# Mutational analysis of a nanobody against a MobA-like protein

The target was a MobA-like NTP transferase domain-containing protein from Aureimonas.

Target sequence: MPPEVVAVVLAAGRSSRTAPHHKLLARYDDVPQIVRIIRRLAASRLAGIVTVLGHDADRLRPLIEELPTRILVNPDHEGGLSGSVKMGFAAGMPADGVMMVPADMPLLDTADIDALIAAFLPGTVVAATDRSAMRNPVILPASMAAAVETLSGDTGARRLIRDYAPIRLVELGATASCDIDTVEAILSTGGHLPKG

Starting nanobody (VHH), numbered sequentially along the chain: EVQLLESGGGLVQPGGSLRLSCAASGFTFSIFPMSWVRQAPGKGPEWVSGIRASGTHTYYADSVKGRFTISRDNSKNTLYLQMNSLRAEDTAVYYCARIKDWDPRGEYKYRGQGTLVTVSS

Predicted starting complex, target first:
């Protein structure tokens, strides 16, 4: 039986560097980024999808409520990234692994997700790389549940994997390094921000 | 508008076979997990089988495991259920269902009008 991997879409952040715009509402070919990433994940070999919202849940939920994802809202999103990672990991169980996917990666495609899943073995970590540098997404094995619960503050999954063995790396190139944290990044990747 | 149209039901003797089809429209079929649910006369709905959006994994109720095979053709927006070694207790209206979120064994949000399967000698 192939290992089962559930994705957690991390979408709870404030998007402060793009204010008053929300980066996940940036449109690529007239589709909001939050919708695009979930649709790409849904077309993959994933066993399931959990989306963790926070700061702007009221703006984002209506866009994704018809998509094949479980939706959670982190009520303590101001307490840092660790809460969203813990919530998502727990909600992704039971599974052999949980893929942590930042929602702001506009270049991440279904083929990239499938490559990460194909590299996964139970008990291993898989990490995307850009020319040997570890990036997102990462797959955390179910056996890391206790370690995930130790996260605090603004720390994410990357801290857990720094010293982990066995780890497997999947080169994705610039795709793994591209996020849309600024208006300039949105524009340079071909996105646009609608008025309103 | 989500539309699911089941076909292929009918009358069959015990031990016989039927293949059900479900034509989907009004949504991007290829990204949704799907299932078959049946309802026998005077009983509540019973989940029968589920399949992931990619088609890579299939799930079955214990009562049908080894006899029924779920499949999908994402290029034709069609879900299938091959039913072999049919028994009288398989008599039911069979519904094609679009799963609410991600679990092919979970709740559905939409279903079709159903197709009747009667297994009788």
């Amino acid at each position: 039986m192939p290992p089962e991997v559930v994705a957690v879409v991390l979408a709870a952040g404030r998007s402060s560097r793009t204010a008053p715009h929300h980066k996940l509402l940036a449109r690529y070919d007239d589709v909001p980024q939050i919708v695009r990433i979930i649709r790409r994940l849904a077309a993959s070999r994933l066993a399931g999808i959990v989306t963790v919202l926070g700061h702007d849940a009221d703006r984002l939920r209506p866009l994704i409520e018809e998509l094949p994802t479980r939706i959670l809202v982190n009520p303590d999103h101001e307490g840092g990234l660790s809460g969203s990672v813990k919530m998502g990991f727990a909600a992704g169980m039971p599974a052999d692994g949980v893929m942590m996917v930042p929602a702001d990666m506009p270049l991440l495609d279904t083929a990239d997700i499938d490559a990460l899943i194909a590299a996964f073995l139970p008990g291993t970590v898989v990490a995307a790389t850009d020319r040997s540098a570890m990036r997102n997404p990462v797959i955390l094995p179910a056996s890391m549940a206790a370690a995930v619960e130790t996260l605090s503050g603004d720390t994410g999954a990357r801290r857990l994997i720094r010293d982990y063995a066995p780890i497997r790396l999947v080169e994705l190139g610039a795709t793994a390094s591209c996020d849309i944290d600024t208006v300039e990044a949105i524009l340079s990747t071909g996105g646009h921000l609608p008025k309103g | 508008e989500v539309q699911l149209l089941e076909s292929g039901g009918g009358l069959v003797q015990p031990g016989g076979s039927l293949r059900l089809s479900c034509a989907a429209s009004g949504f991007t079929f290829s990204i949704f997990p799907m299932s078959w649910v049946r309802q026998a006369p005077g009983k509540g709905p019973e989940w029968v089988s589920g399949i992931r959006a990619s088609g890579t994994h299939t799930y079955y109720a214990d009562s049908v495991k080894g006899r029924f095979t779920i499949s999908r053709d994402n290029s034709k927006n069609t879900l299938y259920l091959q039913m072999n070694s049919l028994r009288a207790e398989d008599t039911a209206v069979y519904y094609c269902a679009r799963i609410k979120d991600w679990d092919p064994r979970g709740e559905y949000k939409y279903r079709g009008q159903g197709t009747l399967v009667t297994v009788s000698s």

All structures and binding outcomes described here were predicted by computation, and none was measured in an assay.

## 1. p.Lys109Val

The first candidate placed valine at Lys109, a CDR3 residue of the nanobody that formed a salt bridge with target Glu66. Predicted affinity was essentially unchanged, and the starting design remained the parent sequence. Valine made no stable target contact. The bridge was probably dispensable because binder Arg98 and Tyr110 also engaged Glu66.

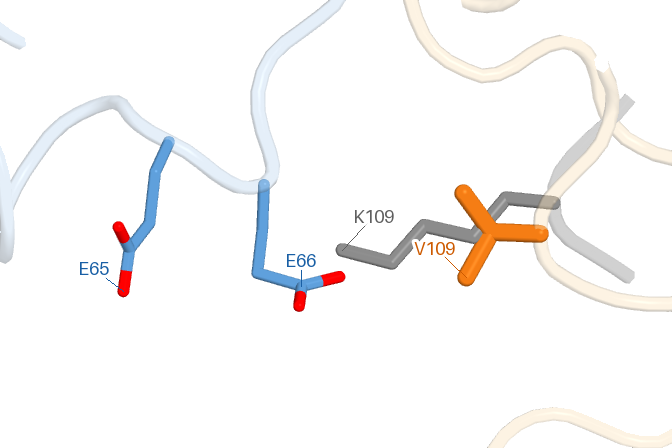
p.Lys109Val near target Glu65 and Glu66, with the old side chain gray, the new one orange and target residues blue. Dashes in these pictures mark polar contacts in a single prediction; the text follows the consensus of the predictions, so the two can differ.

## 2. p.Phe32Trp

Phe32 in CDR1, which rested against target Glu66, Leu67 and Pro68, became tryptophan. Predicted binding was far weaker, and the mutation was discarded. The complex could not be modelled reliably; the larger indole may not have fitted this surface.

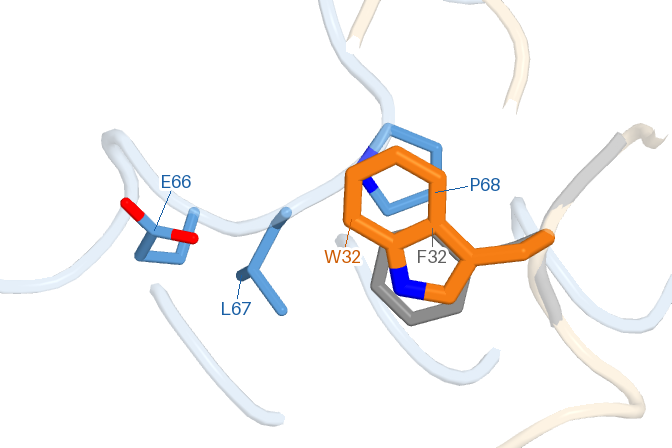
p.Phe32Trp laid onto the parent's pose, beside target Glu66, Leu67 and Pro68.

## 3. p.Thr56Glu

Glutamate replaced Thr56, a CDR2 residue lying against target Arg45. Predicted affinity fell sharply, so threonine stayed. No dependable binding mode emerged, leaving the cause unclear, but a nearby opposite charge was evidently not enough to favor glutamate.

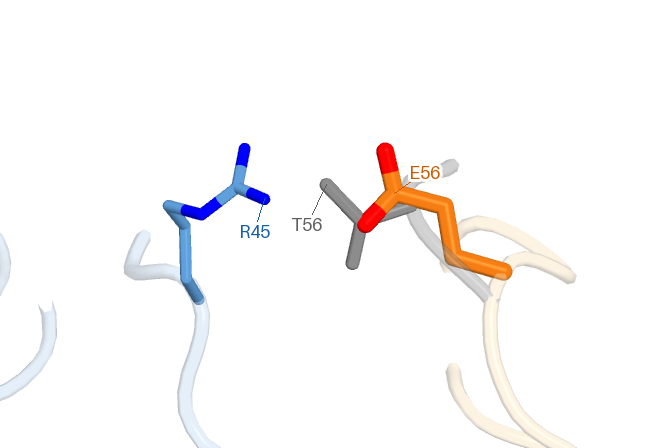
p.Thr56Glu beside target Arg45.

## 4. p.Phe32Met

This candidate exchanged the binder's Phe32 ring, in contact with target Glu66, Leu67 and Pro68, for methionine. It was rejected with much weaker predicted binding. Its placement was uncertain, perhaps because a flexible chain could not substitute for a flat, rigid ring.

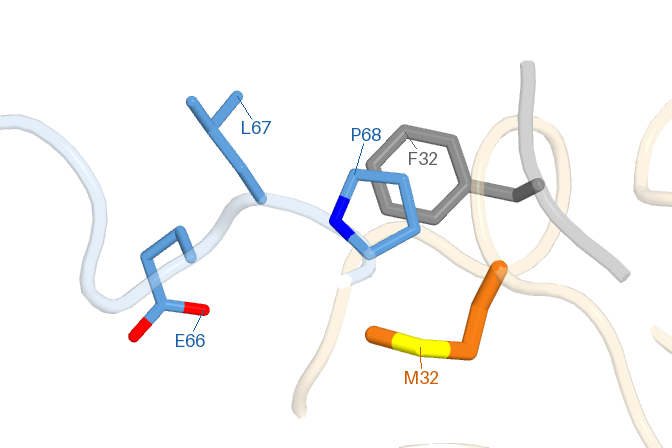
p.Phe32Met with target Glu66, Leu67 and Pro68.

## 5. p.Asp101Leu

Asp101 in CDR3, which only grazed target Pro68, Thr69 and Arg70, was mutated to leucine. Predicted affinity rose, and the candidate became the parent sequence. Leucine touched the same residues just as lightly, so the contacts did not explain the gain.

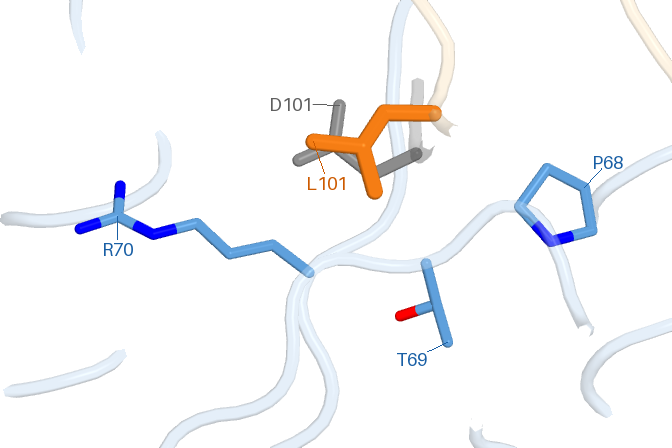
p.Asp101Leu near target Pro68, Thr69 and Arg70.

## 6. p.Ile31Leu

Ile31 in CDR1 sat against Arg39, Ala42 and Ala43 of a target helix and was changed to leucine. A steep fall in predicted affinity ruled the candidate out. No reliable complex was obtained. Because the two residues are isomers, branching probably mattered beyond hydrophobicity alone.

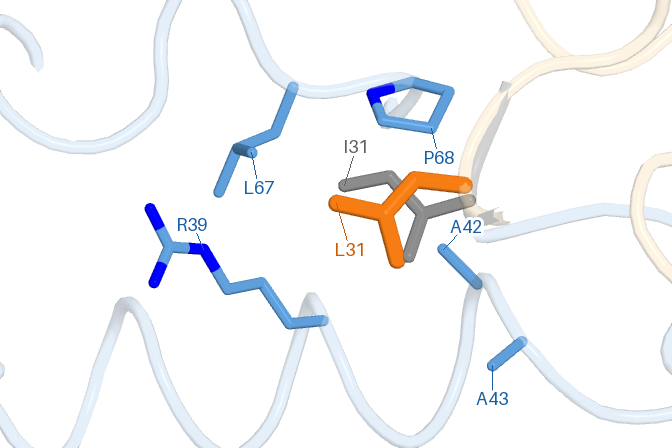
p.Ile31Leu among target Arg39, Ala42, Ala43, Leu67 and Pro68.

## 7. p.Arg52Lys

Lysine replaced Arg52 of CDR2, which formed a salt bridge with target Glu4 and touched Ala47. Predicted binding weakened greatly, and the parent sequence was retained. The nanobody could not be placed with confidence, suggesting that positive charge alone did not reproduce arginine's shape or hydrogen bonding.

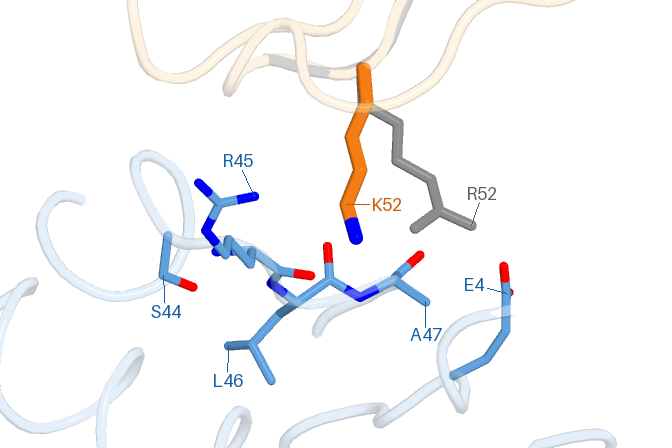
p.Arg52Lys laid onto the parent's pose, near target Glu4 and Ser44 to Ala47.

## 8. p.Phe32Met

Methionine was tried at binder position 32 in the Leu101 background, where phenylalanine contacted target Leu67 and Pro68. Predicted affinity again fell steeply, and phenylalanine was kept. The binding mode was once more unresolved, consistent with a need for the phenyl ring's shape.

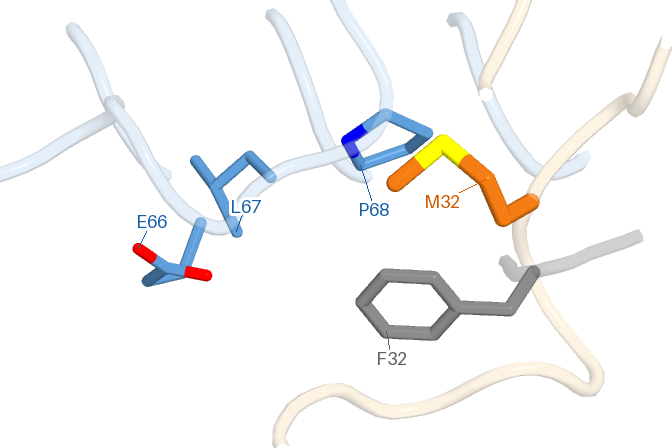
p.Phe32Met beside target Glu66, Leu67 and Pro68.

## 9. p.Thr28Asp/p.Arg52Asn/p.Asp103Leu

This candidate carried a mutation in each CDR. In the parent sequence, Thr28 and Asp103 had no persistent target contact, while Arg52 paired with target Glu4 and touched Ala47. Predicted binding was stronger, and all three mutations were carried forward.

Asp28 formed a salt bridge with target Arg39, Asn52 hydrogen-bonded to the backbone of target Leu46, and Leu103 found no stable partner. Binder Pro33 and His57 also gained contacts with target Pro68 and Pro2, respectively, and binder Ser54 hydrogen-bonded to the backbone of target Ser44. The new charge pair and a closer seating of CDR2 may have outweighed the lost Glu4 bridge, but no single mutation could be credited.

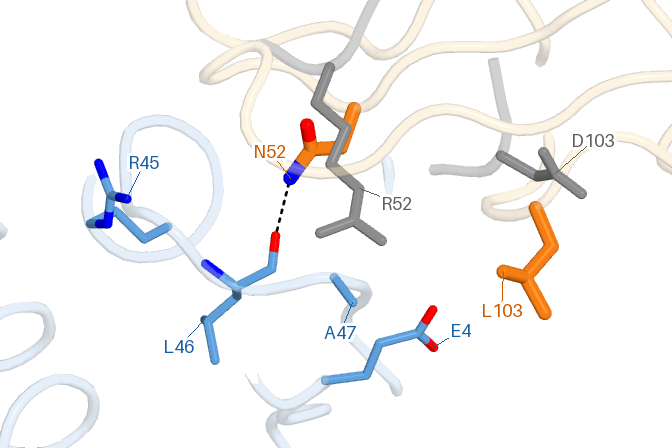
p.Arg52Asn/p.Asp103Leu with target Glu4, Arg45, Leu46 and Ala47.

## 10. p.Ile31Leu

Binder Ile31, still against target Arg39, Ala42 and Ala43, was changed to leucine in the new parent sequence. Predicted affinity fell, and isoleucine stayed. Leucine reached the same residues, but the bridge from binder Asp28 to target Arg39 disappeared, suggesting that altered branching disturbed the neighboring charge pair.

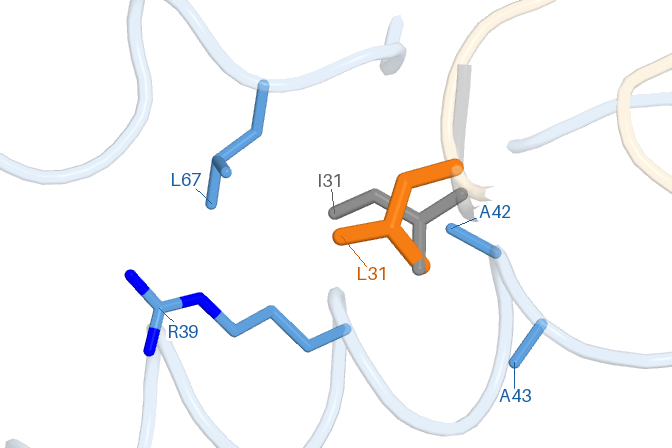
p.Ile31Leu with target Arg39, Ala42, Ala43 and Leu67.

## 11. p.Asn52Asp/p.His57Trp/p.Trp102Lys

Three binder residues changed together. Asn52 had hydrogen-bonded to the target's Leu46 backbone, and His57 had touched target Pro2, Glu4 and Ala47. Trp102 had covered target Ala47 and Gly48, with a hydrogen bond to the Ala47 backbone. Predicted binding was far weaker, and the set was dropped.

The nanobody adopted a different pose, with Asp52 brushing target Leu187, Trp57 against target His192, and Lys102 touching target Leu107 while its backbone hydrogen-bonded to Ser188. The original site probably could not accommodate the combined changes in charge and bulk, though their effects were inseparable.

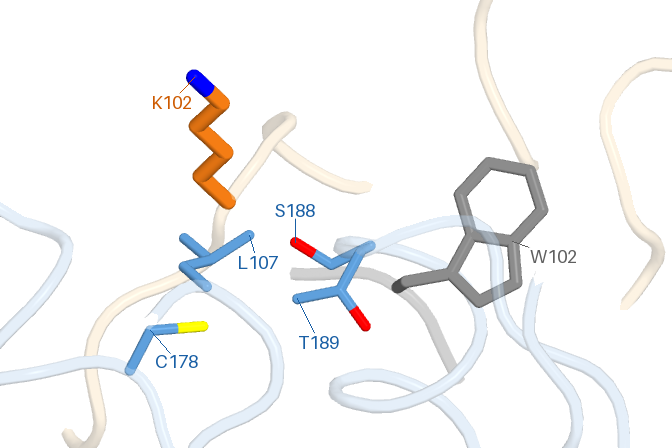
p.Trp102Lys with the old binder laid onto the new pose, near target Leu107, Cys178, Ser188 and Thr189.

## 12. p.Leu101Asp

Binder Leu101, by then without a stable target contact, was returned to aspartate. Predicted affinity hardly moved, so the parent sequence kept leucine. Aspartate lay against target Arg70 without forming a salt bridge, a contact that apparently added little.

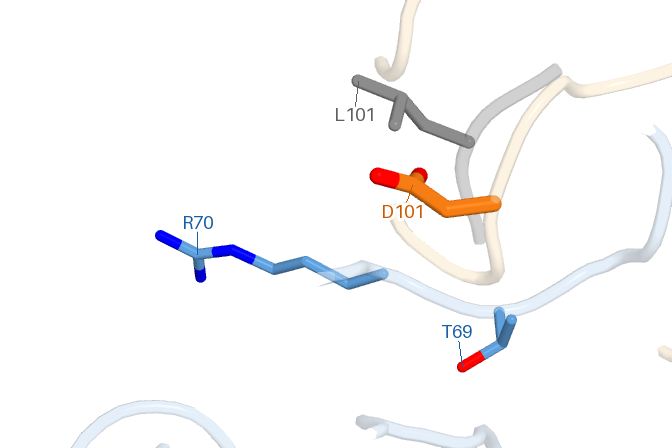
p.Leu101Asp near target Thr69 and Arg70.

## 13. p.His57Tyr

Tyrosine replaced His57 of CDR2, which contacted target Pro2, Glu4 and Ala47. Predicted binding was weaker, and histidine was retained. Tyrosine spread across target Met1 to Glu4, Leu46 and Ala47 and hydrogen-bonded to the Pro3 backbone, while binder Thr56 shifted from target Arg45 to Pro2. The larger ring may have displaced CDR2 at a cost that its added contacts did not repay.

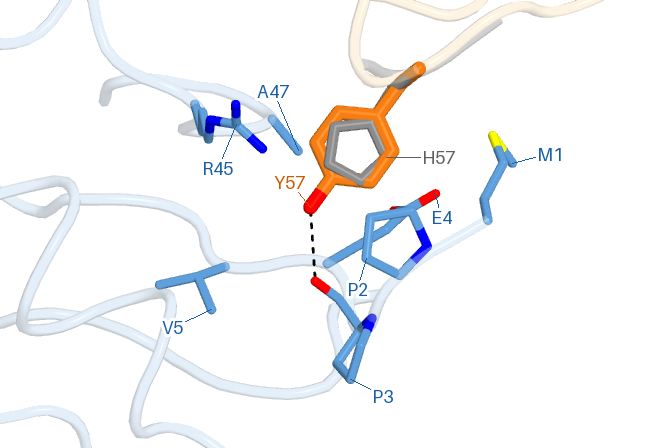
p.His57Tyr with target Met1 to Val5, Arg45 and Ala47.

## 14. p.Ile99Thr

Ile99 in CDR3, which made no lasting target contact, became threonine. Predicted affinity rose, establishing a new parent sequence. Threonine likewise lacked a stable partner. However, binder His57 gained contact with target Met1 and a hydrogen bond to the Pro2 backbone, and binder Lys100 hydrogen-bonded to the backbone of target Glu65. Binder Ser54 lost its bond to target Ser44. The benefit was probably indirect, arising through loop conformation.

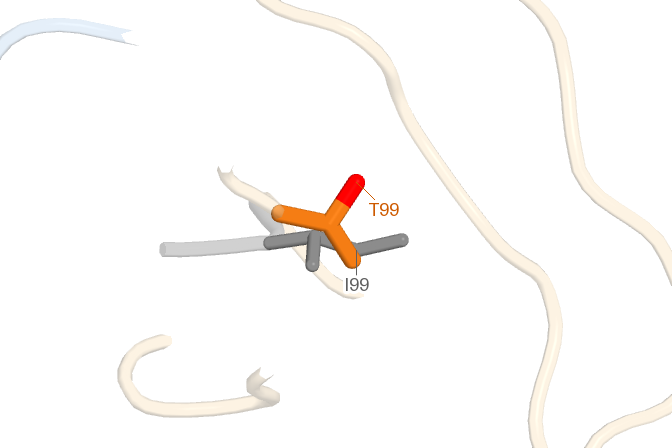
p.Ile99Thr, with no target residue close enough to be drawn.

## 15. p.Leu101Asp

With Thr99 in place, binder Leu101 leaned on target Arg70 and was again mutated to aspartate. Predicted binding strengthened, and the reversion was adopted. Asp101 kept the contact and added a salt bridge to Arg70. Binder Lys100 also formed a salt bridge with target Glu65, while binder Asn52 and Leu103 reached target Ala47 and Pro94, respectively. Since the same mutation had been neutral alongside Ile99, Thr99 may have positioned CDR3 to make the charge pairing possible.

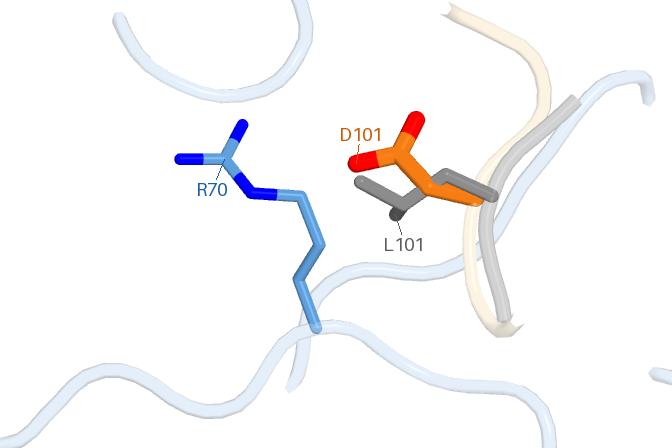
p.Leu101Asp beside target Arg70.

## 16. p.Leu103Tyr

Leu103 in CDR3, which touched target Pro94, was replaced with tyrosine. Predicted affinity stayed about level, and the parent sequence stood. Tyrosine held no stable contact, and binder Arg105 lost touch with target Arg70, suggesting that neither lost interaction contributed much.

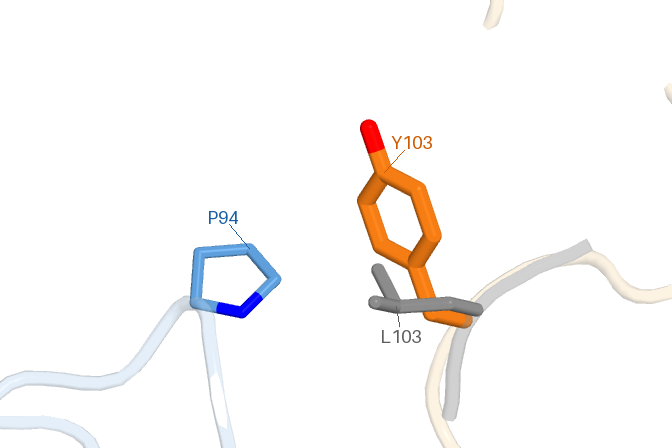
p.Leu103Tyr near target Pro94.

## 17. p.Arg105Gln

Glutamine replaced Arg105 of CDR3, which lay against the similarly charged target Arg70. Predicted binding was comparable, and the mutation was not adopted. Glutamine had no persistent partner, and binder Phe32 lost contact with target Glu66. Relief of repulsion may have been offset by lost packing.

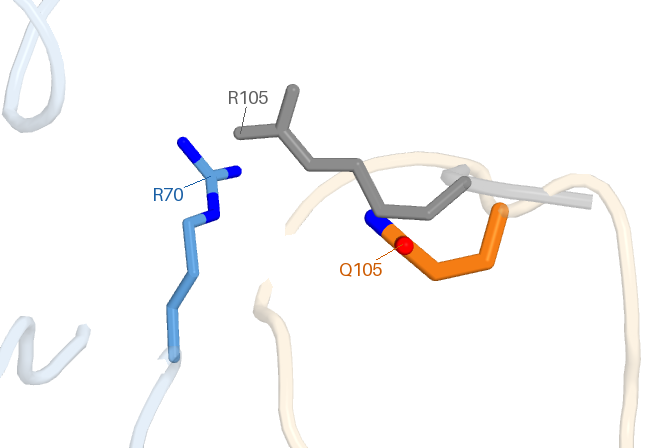
p.Arg105Gln near target Arg70.

## The final design and the target's preferences

Candidate 15 was the best design overall, with far stronger predicted binding than the starting nanobody. It carried p.Thr28Asp/p.Arg52Asn/p.Ile99Thr/p.Asp103Leu, and its interface was modelled with confidence.

Final sequence: EVQLLESGGGLVQPGGSLRLSCAASGFDFSIFPMSWVRQAPGKGPEWVSGINASGTHTYYADSVKGRFTISRDNSKNTLYLQMNSLRAEDTAVYYCARTKDWLPRGEYKYRGQGTLVTVSS

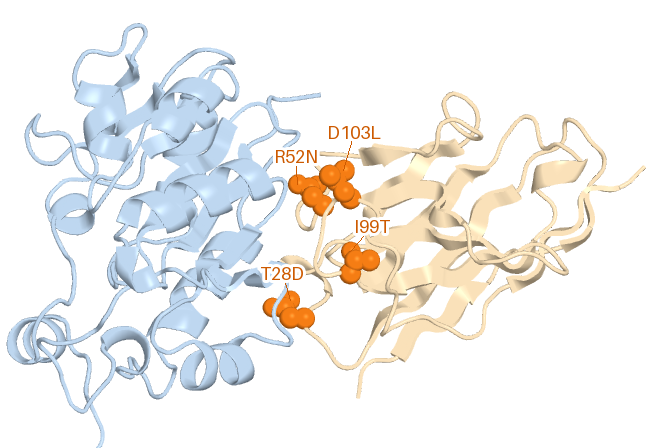
The final complex, with the target pale blue, the binder pale orange and side chains that differ from the start as orange spheres.

The predictions favored precisely shaped hydrophobic residues in CDR1: β-branched Ile31 against target Ala42, Ala43 and Pro68, and Phe32 against target Glu66 to Pro68. In CDR3, Trp102 covered target Val6, Ala47 and Gly48, although it was never mutated alone. In CDR2, the best design used compact hydrogen-bonding side chains, Asn52 at the target's Leu46 backbone and His57 at its N-terminus, with Tyr59 bonding to target Glu4.

Complementary charges completed the modelled interface. Binder Asp28 and Asp101 met target Arg39 and Arg70, the latter bridge appearing only with Thr99. Binder Lys100 paired with target Glu65, while Arg98, Lys109 and Tyr110 engaged target Glu66. Binder positions 103, 105 and 109 tolerated the single mutations tried.

The predictions disfavored leucine at binder position 31, tryptophan or methionine at 32, lysine at 52, glutamate at 56 and a larger ring at 57. Overall, they favored preserving the close hydrophobic fit and placing opposite charges where the loops could bring them into contact with the target.